# Minibinder variants against a DUF3303 domain-containing protein

The target was a DUF3303 domain-containing protein from Alcaligenaceae.

Target sequence: MKTYVALMFAKPEDIGTYGKEVAAAIKSVAGSRMIYVEGGAHMVAIGFATNVEEALIRSTFAKLGRSEQRTWVLPLDSAVHIDQALMDWARKQVPVSPFST

Starting binder: SEEEDFLEFLELFEEALEYVIKSGGRTLFRLIQSAFKEIAQSPDFVSVYKTSKNVRKVYERIEKKISSFEKKIEEEEEELQ

The two are predicted to dock like this:
């Protein structure tokens, strides 16, 4: 099982609707293994954990959004310097964490 | 067009970055940094970057803002060590 962050961007008037679409897609691959990370006027970040292949995740999110709306899939393993609280949540989604610091 | 859509996205990305810098949110900033690296490596971006002066200008402006704020964060972290 791997952990990721979905980082989505949209105009302020669209981020609510777009965020709901992306959150539904995240739920389809991760079920309840999701966490709201943070959001702003133009962006929302949702953490998730899944066994689904990364390429399929990326293609699923690429089908969403209109015009400038984009969602980036960021592996948490490569982002060890982001935020300790987020990393702690991610560790709990994996039964064994041999790289706990 | 593909170029216009990407330019609109980069301008939105810059607005999001400015919001994050002002709020001081380090978590979102680190995520933005990672996304910016992904953008720079994407085939769609590489193609448009070569042919659009406006995309290059916006990209380079974003790059400078990210680099400037990263240096500020690094200085703060070194101070704590």
């Amino acid at each position: 099982m791997k952990t990721y962050v979905a980082l989505m961007f949209a105009k302020p008037e669209d981020i609510g609707t777009y965020g709901k679409e992306v959150a539904a897609a995240i739920k389809s691959v991760a079920g309840s293994r999701m966490i709201y990370v943070e959001g702003g006027a133009h962006m929302v970040a949702i953490g998730f954990a899944t066994n689904v292949e990364e390429a399929l995740i990326r293609s699923t999110f690429a089908k969403l959004g209109r015009s400038e709306q984009r969602t980036w899939v960021l592996p948490l393993d490569s982002a060890v310097h982001i935020d300790q609280a987020l990393m702690d949540w991610a560790r709990k989604q994996v039964p064994v964490s041999p790289f706990s610091t | 067009s593909e170029e216009e859509d990407f330019l609109e996205f980069l301008e939105l990305f810059e607005e999001a970055l400015e919001y994050v810098i002002k709020s001081g949110g380090r978590t979102l900033f680190r995520l933005i940094q990672s996304a910016f690296k992904e953008i720079a490596q994407s085939p769609d971006f590489v193609s448009v970057y070569k042919t659009s002066k406006n995309v290059r200008k916006v990209y380079e402006r974003i790059e400078k803002k990210i680099s400037s704020f990263e240096k500020k964060i690094e200085e703060e972290e070194e101070e704590l060590q």

All structures and binding effects described here were computed, not measured in a laboratory.

## Contacts along both helices

In our computational screen, the swaps R30K and I32M in the binder's second helix were predicted to weaken binding. K30 stayed against target I82 and added a hydrogen bond to the backbone of target H81, while M32 rested on target M43 as isoleucine had. Binder Y19 lost touch with target G40, but the contacts offered no clear explanation. The starting design remained the running best.

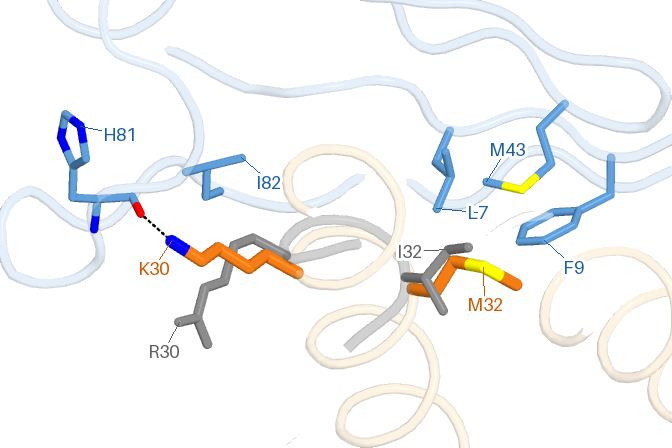
Binder swaps R30K and I32M beside target M43, H81 and I82, with old side chains gray, new ones orange and target residues blue. These views use one predicted model apiece and draw its polar contacts as dashes; only those that persist from model to model count as bonds in the text.

The F9H, E15K, Y19R and L31V swaps together severely compromised predicted affinity, and the variant could not be placed reliably on the target. Originally, binder F9 had lain against target F9, E68, R70 and W72, and binder E15 had hydrogen-bonded to target H42. Binder Y19 had touched target G40, and binder L31 had sat among target V5, L7 and I82. Losing nonpolar surface at several sites may have been too costly.

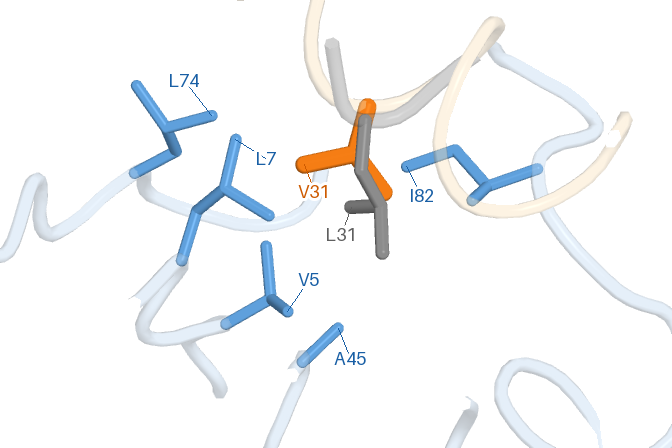
Binder L31V with target V5, L7 and I82.

The thing to know about E8A, L12F and A35T was that they greatly weakened the modelled interaction. No dependable binding arrangement emerged. E8A removed a negative charge near target E68, which would ordinarily help. However, binder L12 had fitted against target F9, A10, K11 and H42, where a rigid ring might not fit, and T35 introduced a hydroxyl beside the nonpolar target L7, W72 and L74.

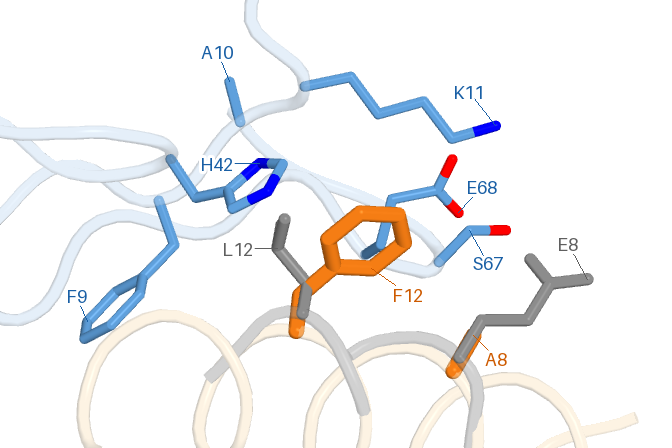
Binder L12F and E8A with target F9, A10, K11, H42 and E68.

In the screen, E8L, E15S, L31E and I39K were predicted to weaken binding sharply, and the variant's position was uncertain. L31E was a plausible culprit, since a carboxylate among target V5, L7 and I82 would shed water without gaining a partner. The other swaps removed the charge near target E68, shortened the binder's link to target H42, and put a charge where binder I39 had met target W72.

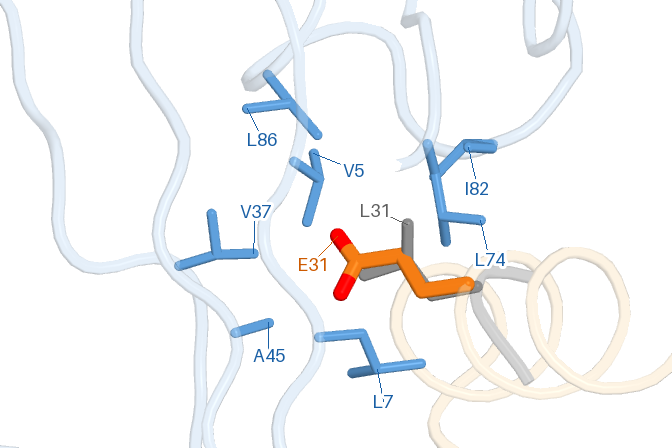
Binder L31E, laid onto the earlier design's pose, with target V5, L7 and I82.

## Helix 1 and the target's F9 and H42

The E15I and V20A swaps lowered predicted affinity. I15 still touched target H42 but could not hydrogen-bond to it, and A20 gave up valine's faint contact with target M43. Binder A35 gained target L74, while binder L12, A16 and S34 lost target F9, H42 and L74, respectively. This looser fit may have accounted for the decline.

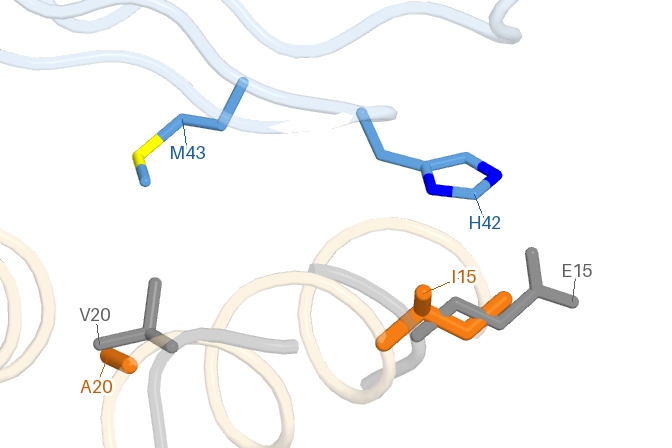
Binder E15I and V20A with target H42 and M43.

What mattered about F9Y, R30N and E38Y was that they weakened the computed interaction. Y9 added a hydroxyl to the ring beside target F9 and W72, N30 shortened the side chain lying along target I82, and Y38 replaced a glutamate that had touched target W72. With no trustworthy model of the complex, the cause stayed unclear.

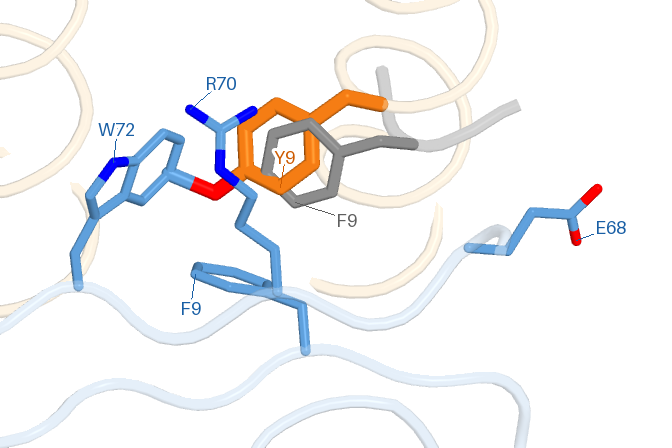
Binder F9Y with target F9, E68, R70 and W72.

In our screen, F9Q, L12I and A35V were predicted to strengthen binding. Q9 made no lasting contact, and I12 took over the phenylalanine's place against target F9, R70 and W72. V35 and binder F13 and A16 also settled against target W72. Binder E15 traded its hydrogen bond to target H42 for contact with target F9, and binder E8 no longer sat close to the like-charged target E68. Helix 1 had apparently shifted to surround the tryptophan with nonpolar side chains. All these swaps entered the running best.

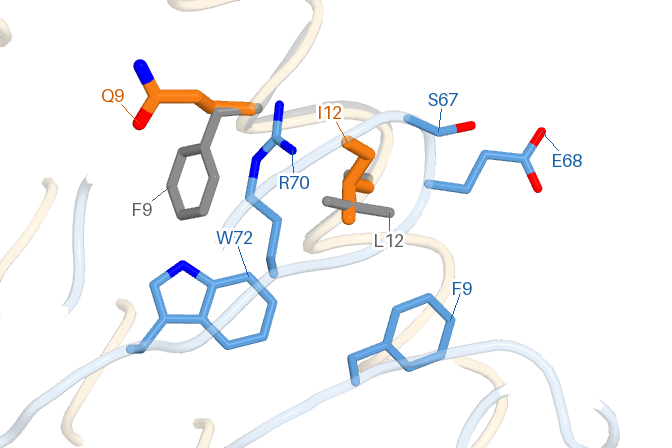
Binder L12I and F9Q with target F9, E68, R70 and W72, the old binder laid onto the new pose.

The E15A, V20L and L28S swaps cut predicted affinity steeply, leaving no convincing bound structure. Binder E15 had leaned on target F9 and binder L28 on target E38, and the shorter replacements probably covered less surface. L20 added bulk where valine had only grazed target M43.

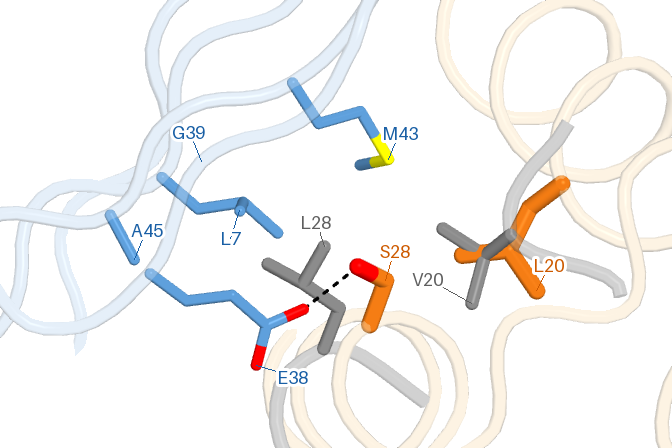
Binder L28S and V20L with target E38, G39 and M43.

The main point about A16F and L28A was that they weakened the modelled interaction considerably. Binder A16 had nestled against target F9, M43 and W72; the new ring left M43 and reached Q69 and R70. A28 touched target M43 and hydrogen-bonded through its backbone to target E38. Meanwhile, binder I12 and E15 lost target F9, and binder I32 lost target L7, suggesting that the ring had displaced its neighbours.

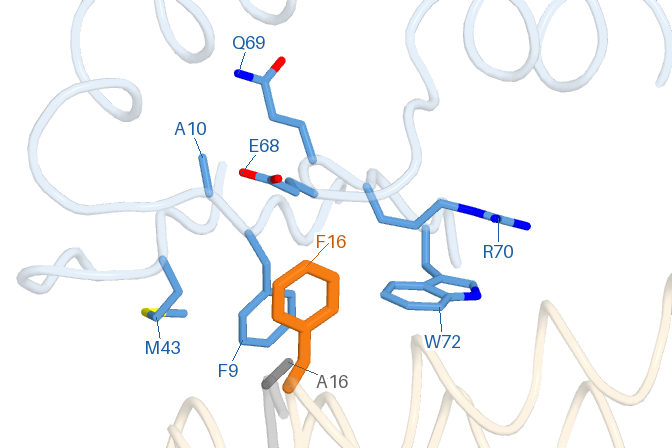
Binder A16F with target F9, M43, Q69, R70 and W72.

## Helix 2 and the target's strands

Computationally, T27D, I32W and S34Y were predicted to weaken binding greatly, and no reliable placement was found. Binder T27 had hydrogen-bonded to target D83 and touched target E38, so aspartate probably met repulsion from both. The large rings may also have crowded the spaces where binder I32 met target L7 and binder S34 met target L74.

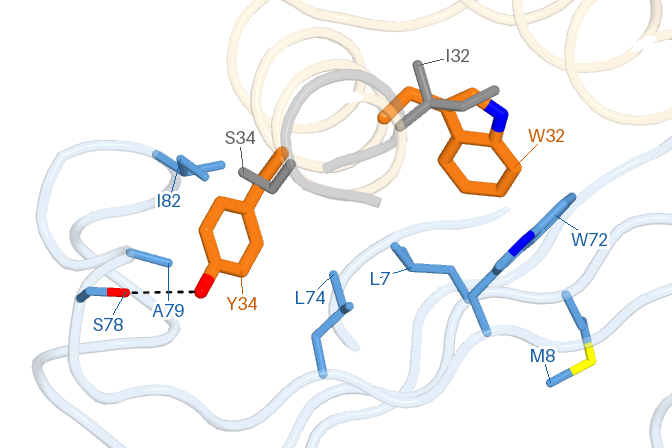
Binder S34Y and I32W with target L7, W72 and L74.

The Y19L and L31V swaps badly compromised predicted affinity. L19 touched target F9 and H42 but lacked the hydroxyl with which tyrosine had bonded to the backbone of target A41. V31 kept leucine's partners, target V5, L7 and I82, though with a carbon less to fill the space. Either loss could have mattered.

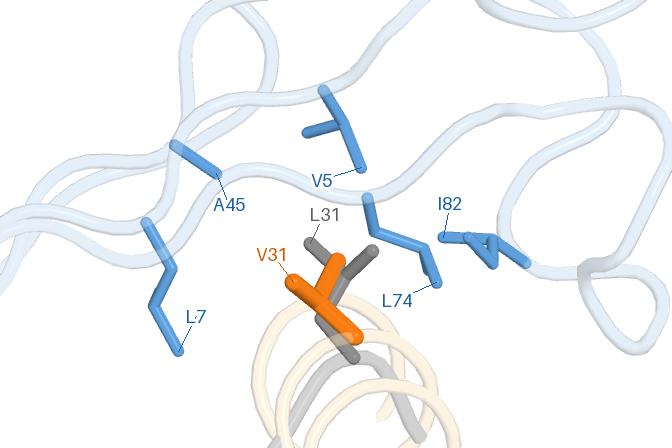
Binder L31V with target V5, L7, L74 and I82.

The thing to know about E8A, E15K, L31I and S42E was that they strengthened the modelled interaction. I31 retained target V5, L7 and I82, offering leucine's volume in a different shape, and K15 lay against target F9 as glutamate had. A8 gave up a glancing contact with target R70, and the binder's loop position 42 stayed clear of the target. The contacts changed too little to explain the gain. This variant became the running best, carrying E8A and E15K despite their earlier appearance in losing combinations.

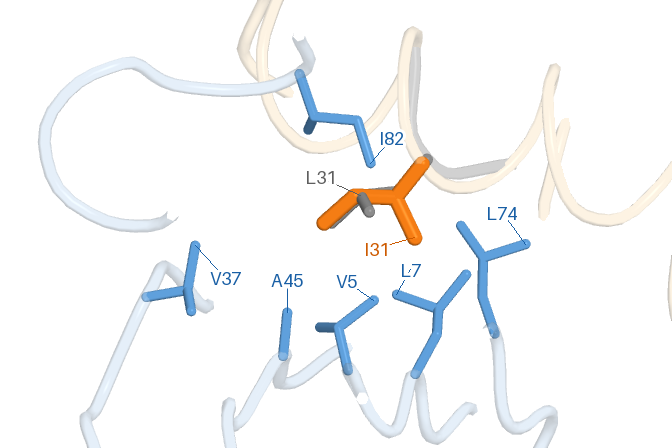
Binder L31I with target V5, L7, V37 and I82.

In our screen, F13W and S34T were predicted to weaken binding substantially. W13 kept target W72 and added target F9, while T34 touched target L74 as serine had. Binder I12 gained target E68 and binder I32 gained target M43, but binder I12 and A16 lost target W72, and binder K15 lost target F9. The larger ring may have pushed helix 1 out of its seat.

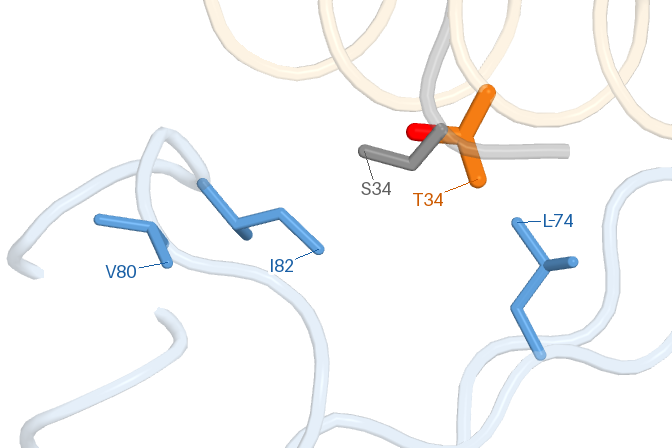
Binder S34T with target L74, V80 and I82.

The G25M and V35L swaps boosted predicted affinity. In the binder's loop, glycine had only brushed target E38, whereas methionine lay across E38 and G39. L35 extended valine's contact with target W72 to L7 and L74. Binder L28 also gained target M43 and a backbone hydrogen bond to target E38. Both longer side chains plausibly covered unused surface, and both joined the running best.

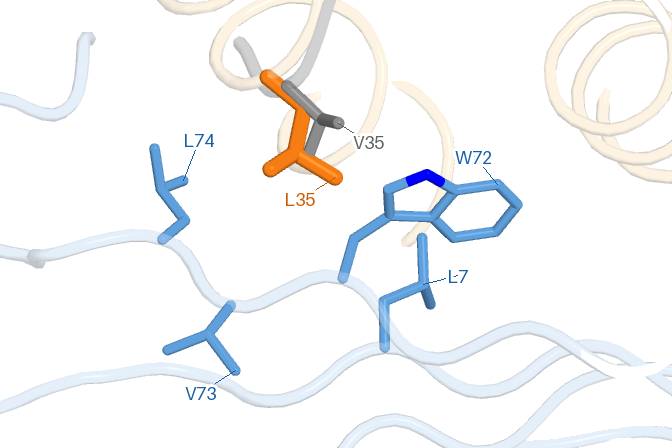
Binder V35L with target L7, W72 and L74.

## Around the target's W72 and M43

What stood out about I12V, F13Y, I31V and E38Y was that they weakened the computed interaction. V12, Y13 and V31 kept their partners, although the valines offered less bulk. Binder E38 had formed a salt bridge with target R58; tyrosine instead hydrogen-bonded to target E54 and touched L74, P75 and S78. Binder T27 lost its hydrogen bond to target D83, and binder L35 lost target L74. The new contacts apparently did not make up for these losses.

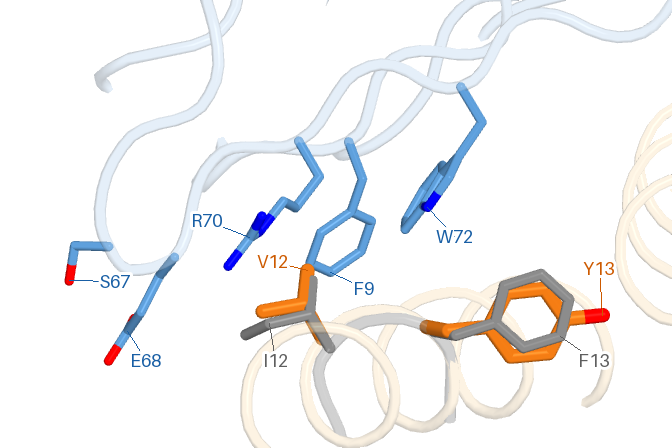
Binder I12V and F13Y with target F9, E68, R70 and W72.

In the screen, A16G, R30F and I32A were predicted to weaken binding markedly. G16 lost alanine's fit against target F9, M43 and W72, and glycine also tends to destabilize helices. F30 only skimmed target I82, where arginine had rested, and A32 touched target M43 instead of L7. Binder I12 slid from target R70 and W72 toward A10, and binder F13 gained target F9 and M43, suggesting that helix 1 had slipped.

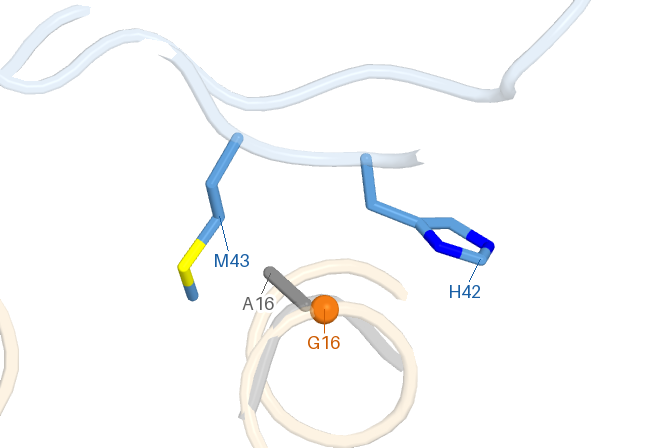
Binder A16G with target H42 and M43, the old binder laid onto the new pose.

## What the target wants

The best design overall was the variant that added G25M and V35L. Relative to the start, it carried E8A, F9Q, L12I, E15K, G25M, L31I, A35L and S42E. It was predicted to bind far better, with a confidently modelled interface.

Final binder: SEEEDFLAQLEIFEKALEYVIKSGMRTLFRIIQSLFKEIAQEPDFVSVYKTSKNVRKVYERIEKKISSFEKKIEEEEEELQ

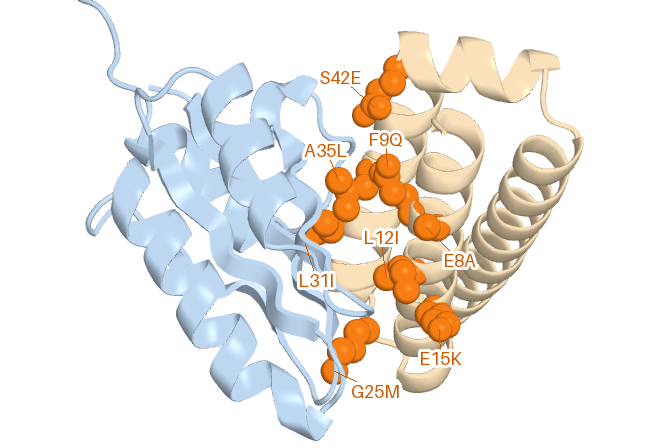
The final complex, with the target pale blue, the binder pale orange and side chains that differ from the start shown as orange spheres.

Because swaps came in groups, individual preferences remain inferences. The predictions favored a nonpolar core of well-matched sizes: binder I12, F13 and a small A16 around target F9 and W72; binder I31 among target V5, L7 and I82; and binder I32 and L35 over target L7, with L35 also reaching W72 and L74. Binder M25 and L28 covered the region of target E38.

At the rim, the predictions favored keeping binder Y19 and S34 for hydrogen bonds to the backbone of target A41 and V80, binder T27 for target D83, and binder E38 for target R58. They argued against larger rings at binder positions 12, 13, 16, 32 and 34, acids at 27 and 31, glycine at 16, and smaller side chains at 28 and 31.